User: The target is an NlpE C-terminal OB domain-containing protein from Flavobacteriaceae: MKKIVTLLLFIAFVSCKTDQGKPFTGGFVYYADAAVFQVGNAIHGVVLNDKVTEIANQAKAFQKEPTDMVQVEVLGELIPKGANEEGWPYKLKINKVISVTALAQNKNDVIKLGK

The starting design is a 68-residue minibinder: DIEEILKELEKAEKKNPNEFFIASYRLIKSKGLSKEEKKKILEYLKKNVPKEMKFIIKFIEKFIDFLN

Computed backbone of the complex, before any changes:
């Protein structure tokens, strides 16, 4: 029971720690080095990395204008902003892009959350 | 209608930064205002909003150069 069981439990635990963060689905826009991610009634900043560029490239197929929001699904992490940093309280660091599609709200062509 | 948009912006500012961003984004995407009118509204807001809200105006200003 001692060492072998402990080792097996450790291996299983290590396997659970290899994810790329939590799923986030929401509205996304990136233009002129400014990006936001809208999840429900919350607006988050976005860490500018290669995943943002990946989304922006895919977003072109669903945008009439480069300032249009698109719907995205990602794996990522919310990171608090720096103490002296301006901006929303959290920034989404995107680790994996799952999908990029047209904005799901089709009753209006603008963001309508918390209405 | 410009007056209605301004009322929504002022109301949203008093609520929270998320609502203020949403209202400001609607302003920018509005088809009923010229680029010059949007710029005037943003300049007014930039002078009159609390310091902690100014980052939202700076963000939205980057979008205005695209608009017609």
């Amino acid at each position: 029971m001692k060492k072998i069981v402990t080792l097996l439990l450790f291996i299983a635990f290590v396997s659970c720690k290899t994810d790329q963060g939590k799923p986030f689905t929401g509205g996304f826009v990136y233009y002129a080095d400014a990006a936001v991610f809208q999840v429900g009634n919350a607006i988050h900043g976005v860490v500018l990395n290669d995943k943002v560029t990946e989304i922006a490239n895919q977003a072109k197929a669903f945008q009439k204008e480069p300032t249009d929001m698109v719907q995205v699904e990602v794996l990522g992490e919310l990171i608090p902003k720096g103490a002296n940093e301006e901006g929303w309280p959290y920034k989404l660091k995107i680790n994996k892009v799952i999908s990029v599609t047209a904005l799901a709200q089709n009753k209006n062509d603008v963001i309508k959350l918390g209405k | 209608d410009i007056e209605e948009i301004l009322k929504e912006l002022e109301k949203a500012e008093k609520k929270n930064p998320n609502e203020f961003f949403i209202a400001s984004y609607r302003l920018i995407k509005s088809k009923g205002l010229s680029k010059e009118e949007k710029k005037k509204i943003l300049e007014y807001l930039k002078k009159n909003v609390p310091k902690e809200m100014k980052f939202i105006i700076k963000f939205i200003e980057k979008f205005i150069d695209f608009l017609n």

Where do they meet?

Expert: Binder helices 2 and 4 lie across the target's strands and loops. On helix 2, Phe21 rests against target Val36, Ile43, Met69 and Trp88, while Asn18, Tyr25 and Arg26 hydrogen-bond to the target's backbone. Helix 4 adds Phe55, Ile56, Phe59, Phe63 and Phe66, and binder lysines pair with acidic target loops. None of these binders has been made or assayed, so all structures and outcomes are predictions.

User: With that design as the reference, what does N18F+Y25E do?

Expert: Predicted affinity decreases sharply. In the reference, Asn18 bonds to the target backbone at Asn41 and Ile43, and Tyr25 at Thr67 and Met69. The mutant has no reliable placement on the target. Losing those bonds is a plausible cause, but either edit could be responsible.

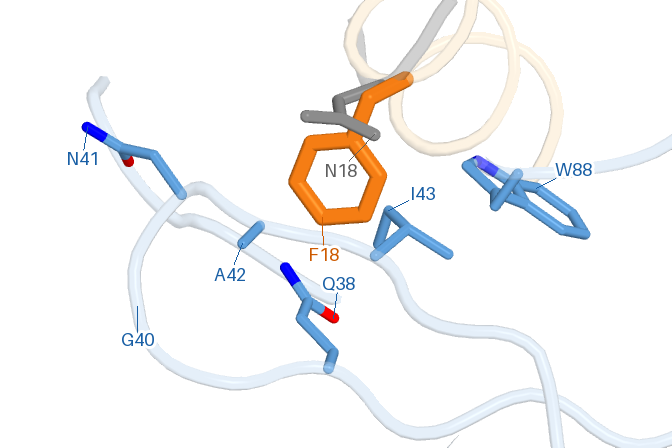
N18F is overlaid on the reference pose near target Asn41 and Ile43, with the old side chain gray, the new one orange and target residues blue. Here and below, any dashes link polar atoms that lie close in one sampled model; a bond that most other predictions lack is treated as absent in the text.

User: What about N18D+R26Q?

Expert: This pair is predicted to boost binding and becomes the reference. Asp18 stays against target Ala42 and Ile43, though without asparagine's backbone bonds. Gln26 touches target Ile111, whereas Arg26 bonds to its backbone but sits near target Lys112. Relief of that charge repulsion may help, although the edits' effects cannot be separated.

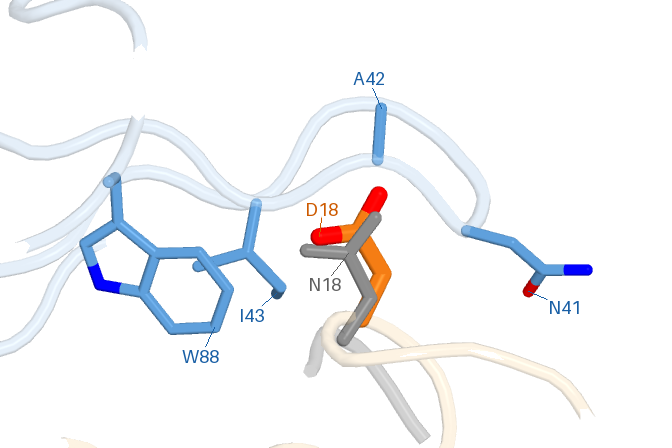
N18D is shown with target Asn41, Ala42 and Ile43.

User: And D18S+E52S?

Expert: It is predicted to be neutral, so the reference stays. Ser18 keeps the contacts with target Ala42 and Ile43 and bonds to the latter's backbone, while binder Lys58 loses its salt bridge to target Glu86. Position 52, on helix 4, makes no lasting contact either way.

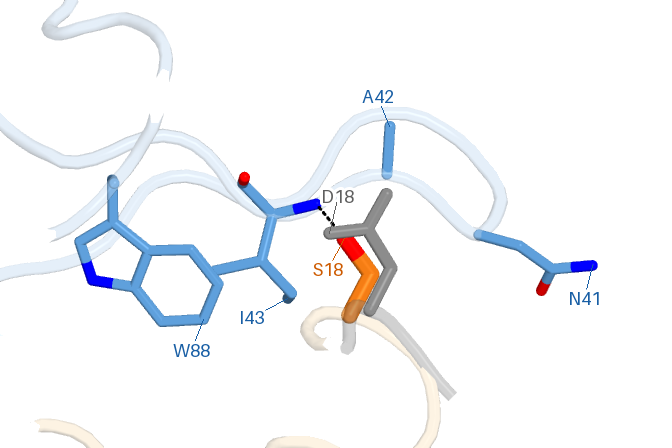
D18S appears beside target Ala42 and Ile43.

User: What happens with F59D?

Expert: Predicted affinity is about unchanged, and the edit is not kept. Phe59 covers target Ala34, Ala35 and Val36, whereas aspartate reaches only Ala34. Elsewhere, bonds to the target backbone appear and salt bridges disappear. The aromatic ring seems dispensable here.

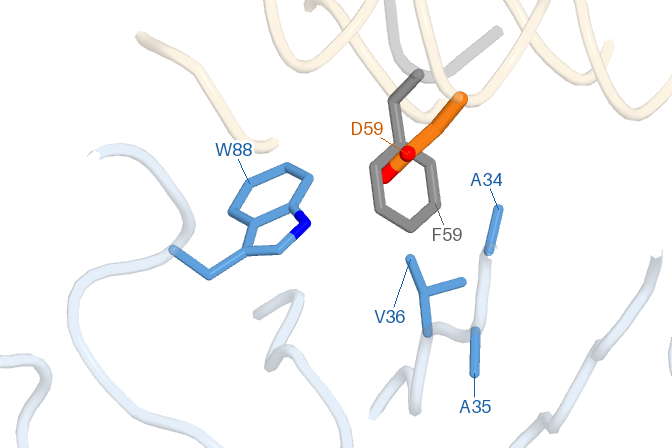
F59D is shown with target Ala34, Ala35 and Val36.

User: And F59Q, at the same position?

Expert: Predicted affinity increases, making this the reference. Gln59 trades the ring's nonpolar contacts for a hydrogen bond to target Trp88, and binder Asp18 gains a bond to the backbone of target Ile43. Glutamine is longer than aspartate, which may let its amide reach the indole NH.

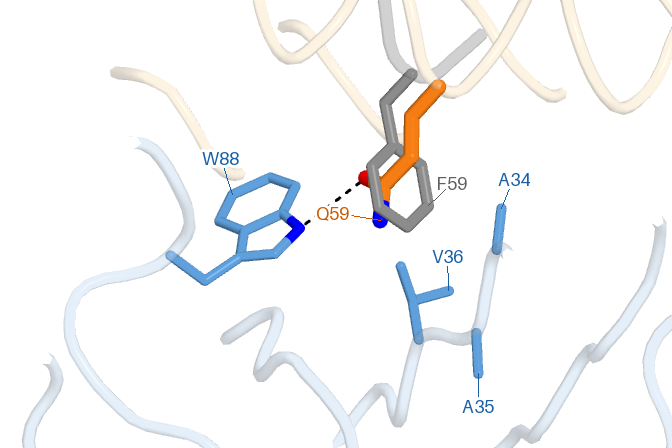
F59Q appears with target Ala34, Val36 and Trp88.

User: How does I22N fare?

Expert: It ranks lower than the reference. Ile22, on helix 2, lies against target Gln38, Asn41 and Ile43, while asparagine offers just a hydrogen bond to Gln38. That bond probably fails to repay the lost nonpolar packing.

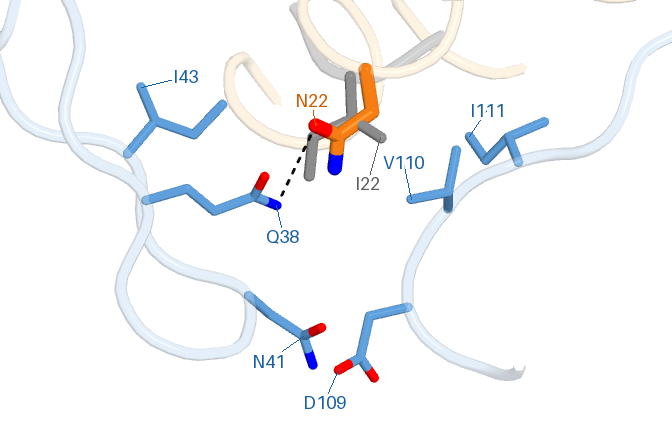
I22N is shown among target Gln38, Asn41 and Ile43.

User: What does D18V+F21I do?

Expert: It is predicted to be strongly deleterious, and no dependable bound arrangement emerges. In the reference, Phe21 nestles among target Val36, Ile43 and Trp88, and Asp18 bonds to the backbone of target Ile43. Isoleucine may fill that space poorly, and a valine side chain cannot hydrogen-bond, but their shares of the loss are unknown.

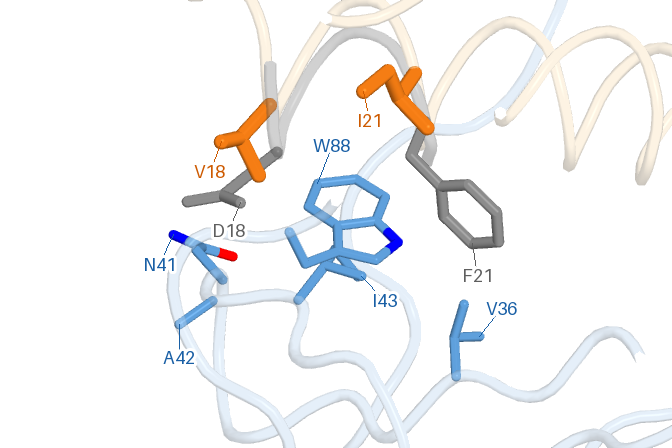
D18V+F21I is overlaid on the reference pose near target Val36, Ile43 and Trp88.

User: What about F63V?

Expert: This edit is predicted to diminish binding. Phe63 spans target Val29, Tyr31, Ala34 and Thr67, and valine retains only Tyr31 and Thr67, apparently too short to cover the patch. Binder Tyr25 also shifts its contacts, losing its bond to the backbone of target Met69.

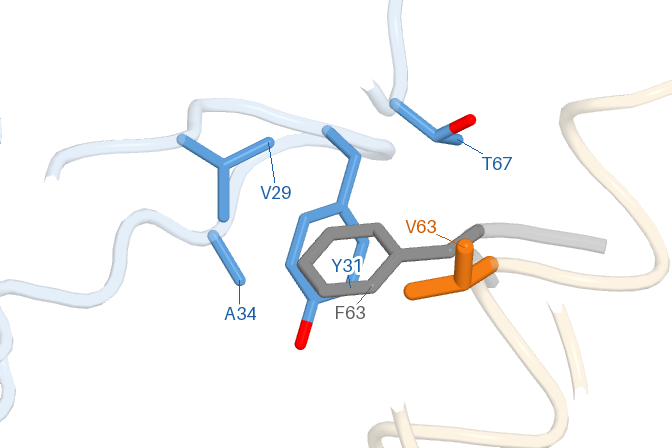
F63V is shown with target Val29, Tyr31, Ala34 and Thr67.

User: And I5V+Y25H?

Expert: Predicted affinity decreases. His25 keeps the backbone bond to target Thr67 but loses hold of target Met69, perhaps for lack of tyrosine's reach. Nearby, binder Lys29 loses its salt bridge to target Glu65. On helix 1, Val5 gives up isoleucine's contact with target Leu113, so both edits could contribute.

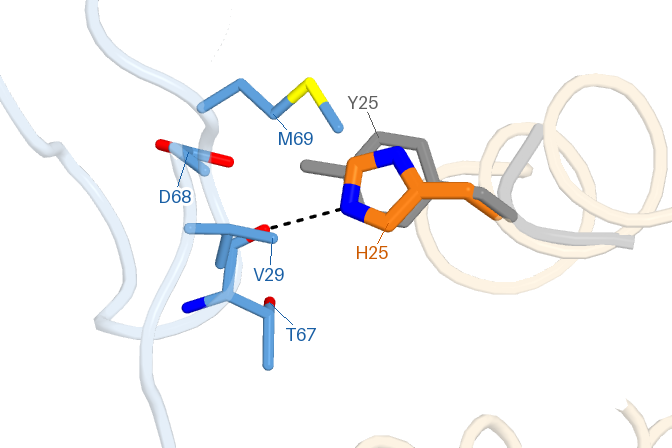
Y25H appears beside target Thr67, Asp68 and Met69.

User: How about I5S+F66N?

Expert: The pair is predicted to be harmless but brings no gain, so it is not kept. Ser5 also lets go of target Leu113. Phe66 touches target Tyr31, Glu65 and Pro66; asparagine keeps Tyr31 and Pro66 and hydrogen-bonds to target Thr67. This end of helix 4 seems to accept a polar residue.

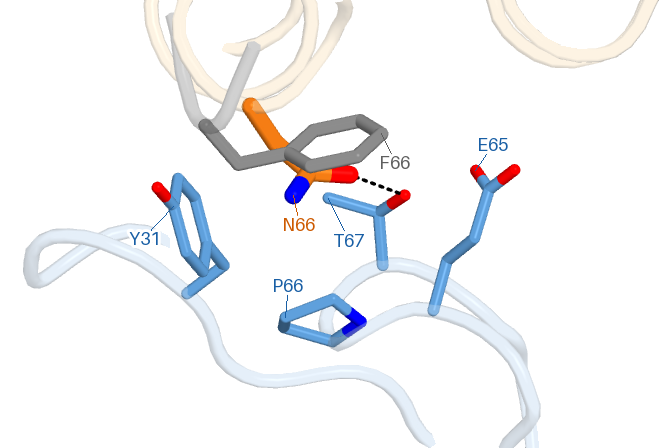
F66N is shown with target Tyr31, Pro66 and Thr67.

User: What comes of E4R+K62M?

Expert: It is predicted to be harmful. Met62 touches target Ala32, Asp33 and Ala34, where the reference's lysine touches only Ala34, and position 4 stays off the interface. The contacts do not explain the drop, though removing a positive charge near target Asp33 could matter.

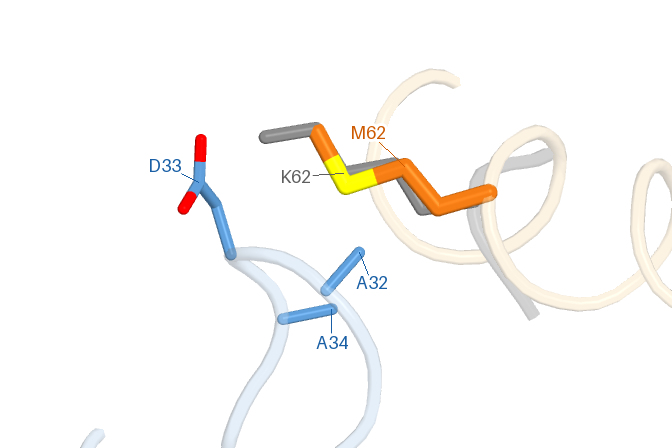
K62M appears with target Ala32, Asp33 and Ala34.

User: And Y25S+F63W?

Expert: This mutant ranks lower. Trp63 keeps phenylalanine's contacts and adds a bond to the backbone of target Tyr31. Ser25, however, loses tyrosine's bonds to target Thr67 and Met69, and binder Lys29 loses contacts with the same loop. That points toward position 25, without showing what Trp63 would do alone.

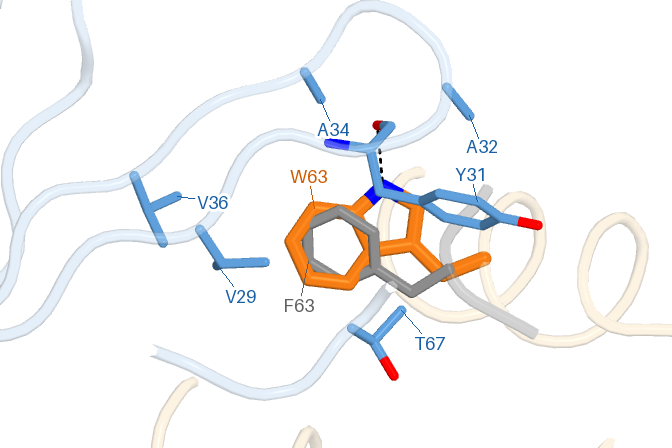
F63W is shown among target Val29, Tyr31, Ala34 and Thr67.

User: What does L27M+S30N do?

Expert: It is predicted to be beneficial and becomes the reference. Position 27 is on helix 2 and position 30 is in the following loop. Neither has a persistent contact with the target before or after, so the contacts leave this gain unexplained.

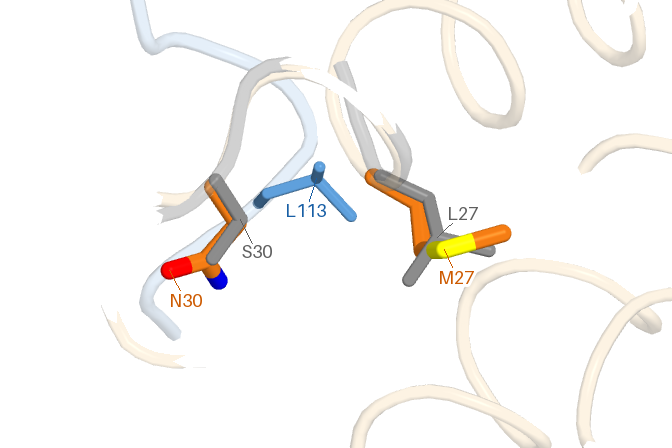
L27M+S30N is shown with target Leu113.

User: How does D1S+Q59W compare?

Expert: Predicted affinity decreases. Trp59 lies against target Val29, Ala34 and Val36 but forfeits glutamine's hydrogen bond to target Trp88. Binder Lys62 and Phe63 both lose touch with target Ala34, possibly through crowding. Position 1 stays out of contact.

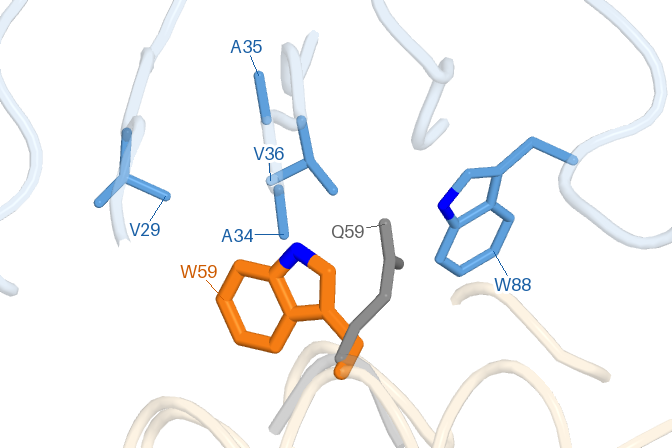
Q59W appears with target Val29, Ala34, Val36 and Trp88.

User: And E43A+Q59W?

Expert: This too is predicted to diminish binding. Position 43, on binder helix 3, is off the interface. Trp59 covers target Ala34, Ala35 and Val36, much as the starting phenylalanine does, and again lacks the bond to target Trp88.

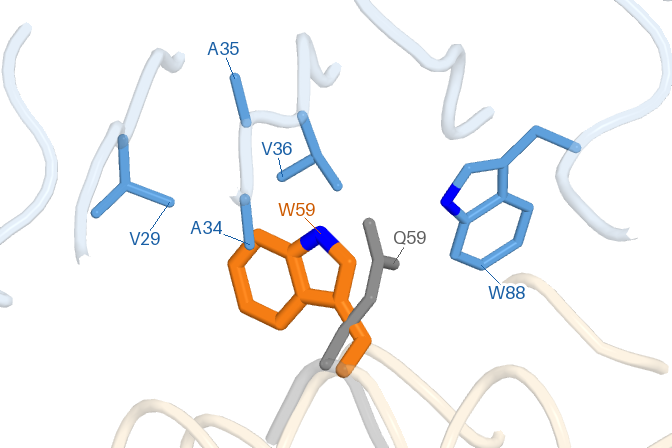
Q59W is shown beside target Ala34, Ala35, Val36 and Trp88.

User: What about L9I+F66S?

Expert: It ranks higher and is carried forward as the reference. Phe66 touches target Tyr31, Glu65, Pro66 and Thr67, while serine keeps only Tyr31. Position 9, on helix 1, does not engage the target, but binder Gln59 gains packing against target Trp88. The binder may settle slightly differently, though neither edit can be credited alone.

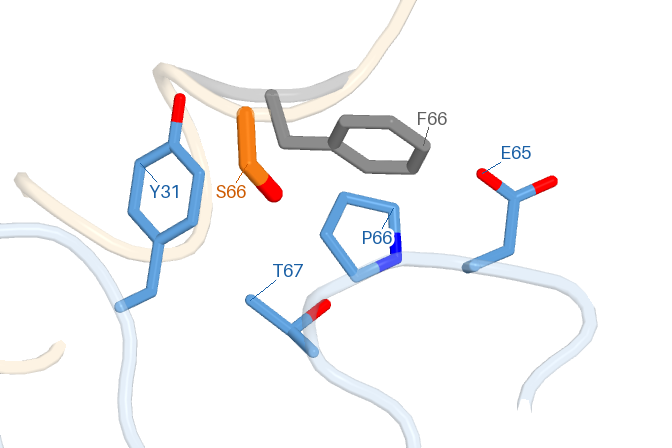
F66S appears with target Tyr31, Glu65, Pro66 and Thr67.

User: What happens with G32E+Q59W?

Expert: Predicted affinity decreases greatly. Trp59 touches target Ala34 and Val36 but loses glutamine's packing and bond with target Trp88, and binder Lys29 loses contacts with target Thr67. Glu32 has no steady partner on the target, yet replacing a flexible glycine might strain the binder's loop.

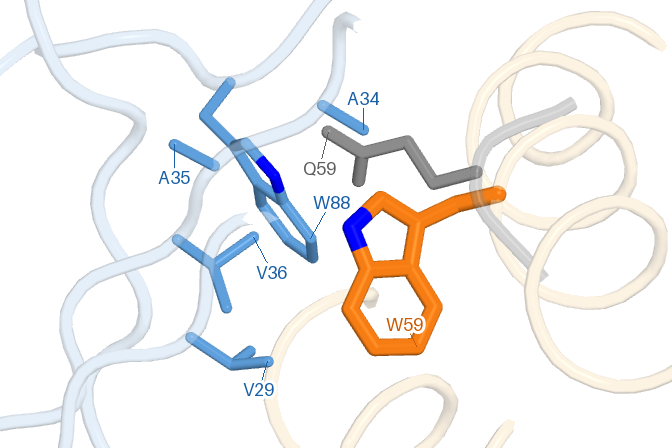
Q59W is drawn with target Ala34, Val36 and Trp88.

User: And K58R+Q59W?

Expert: The combination is predicted to be deleterious. Arg58 preserves lysine's salt bridge to target Glu86. Trp59 contacts target Ala34, Ala35, Val36 and Trp88, but without the hydrogen bond. Since tryptophan ranks lower with each partner edit, it is the likely common cause, although it never appears alone.

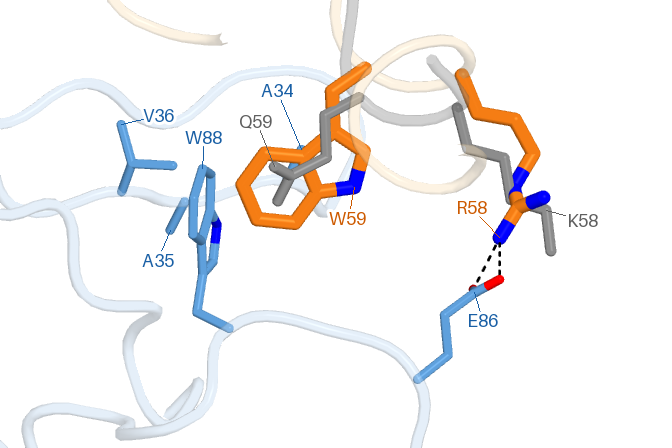
K58R+Q59W is shown with target Ala34, Glu86 and Trp88.

User: What does E8A+E36K do?

Expert: It is predicted to be neutral, and the reference stands. These positions, on binder helices 1 and 3, stay clear of the interface. Elsewhere, binder Ile22 picks up a contact with target Asn41, and binder Gln59 loses its packing against target Trp88.

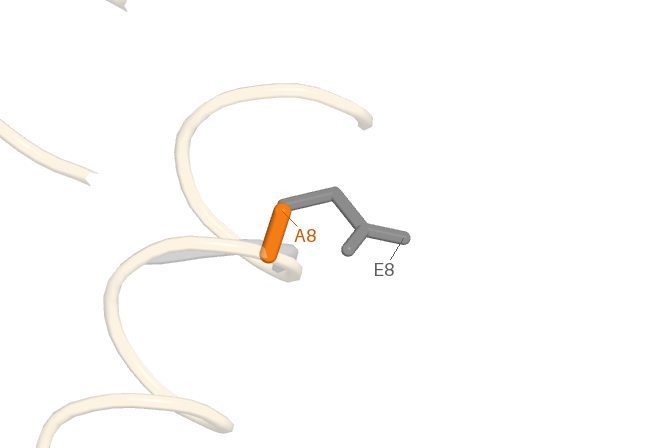
E8A is shown with no target residue near enough to draw.

User: Which design ranks highest overall?

Expert: The one carrying L9I+N18D+R26Q+L27M+S30N+F59Q+F66S, which ranks far above the start and has a confidently predicted interface: DIEEILKEIEKAEKKNPDEFFIASYQMIKNKGLSKEEKKKILEYLKKNVPKEMKFIIKQIEKFIDSLN

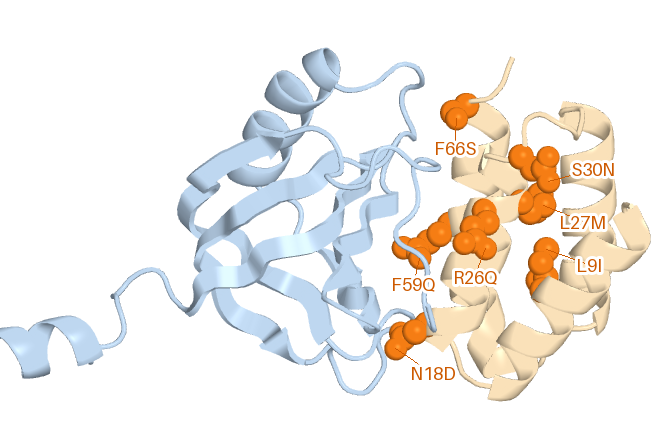
The final complex shows the target in pale blue and the binder in pale orange, with side chains that differ from the start as orange spheres.

User: What does this target want from a binder?

Expert: On binder helix 2, the predictions favor a small polar residue at 18, aspartate or serine, beside target Ile43. They favor nonpolar Phe21 and Ile22 over the patch around target Ile43, and Tyr25 reaching the backbone of target Thr67 and Met69, though the evidence for 21 and 25 comes from paired edits. Uncharged Gln26 appears to suit the stretch near target Lys112.

On helix 4, they favor Gln59 hydrogen-bonding to target Trp88 and Phe63 spanning target Val29, Tyr31, Ala34 and Thr67, while position 66 can be small and polar. Binder Phe55 and Ile56 also lie against target Trp88 but are never varied. Binder Lys29, Lys58 and Lys62 meet target Asp68, Glu86 and Asp33, respectively.

The predictions argue against tryptophan at 59, valine at 63 and asparagine at 22 and, less directly, against shortening Tyr25, replacing Phe21 or Lys62, or making position 18 hydrophobic. Extra contact alone does not reliably raise predicted affinity here: the favored design combines nonpolar packing with polar side chains that reach their hydrogen-bond partners.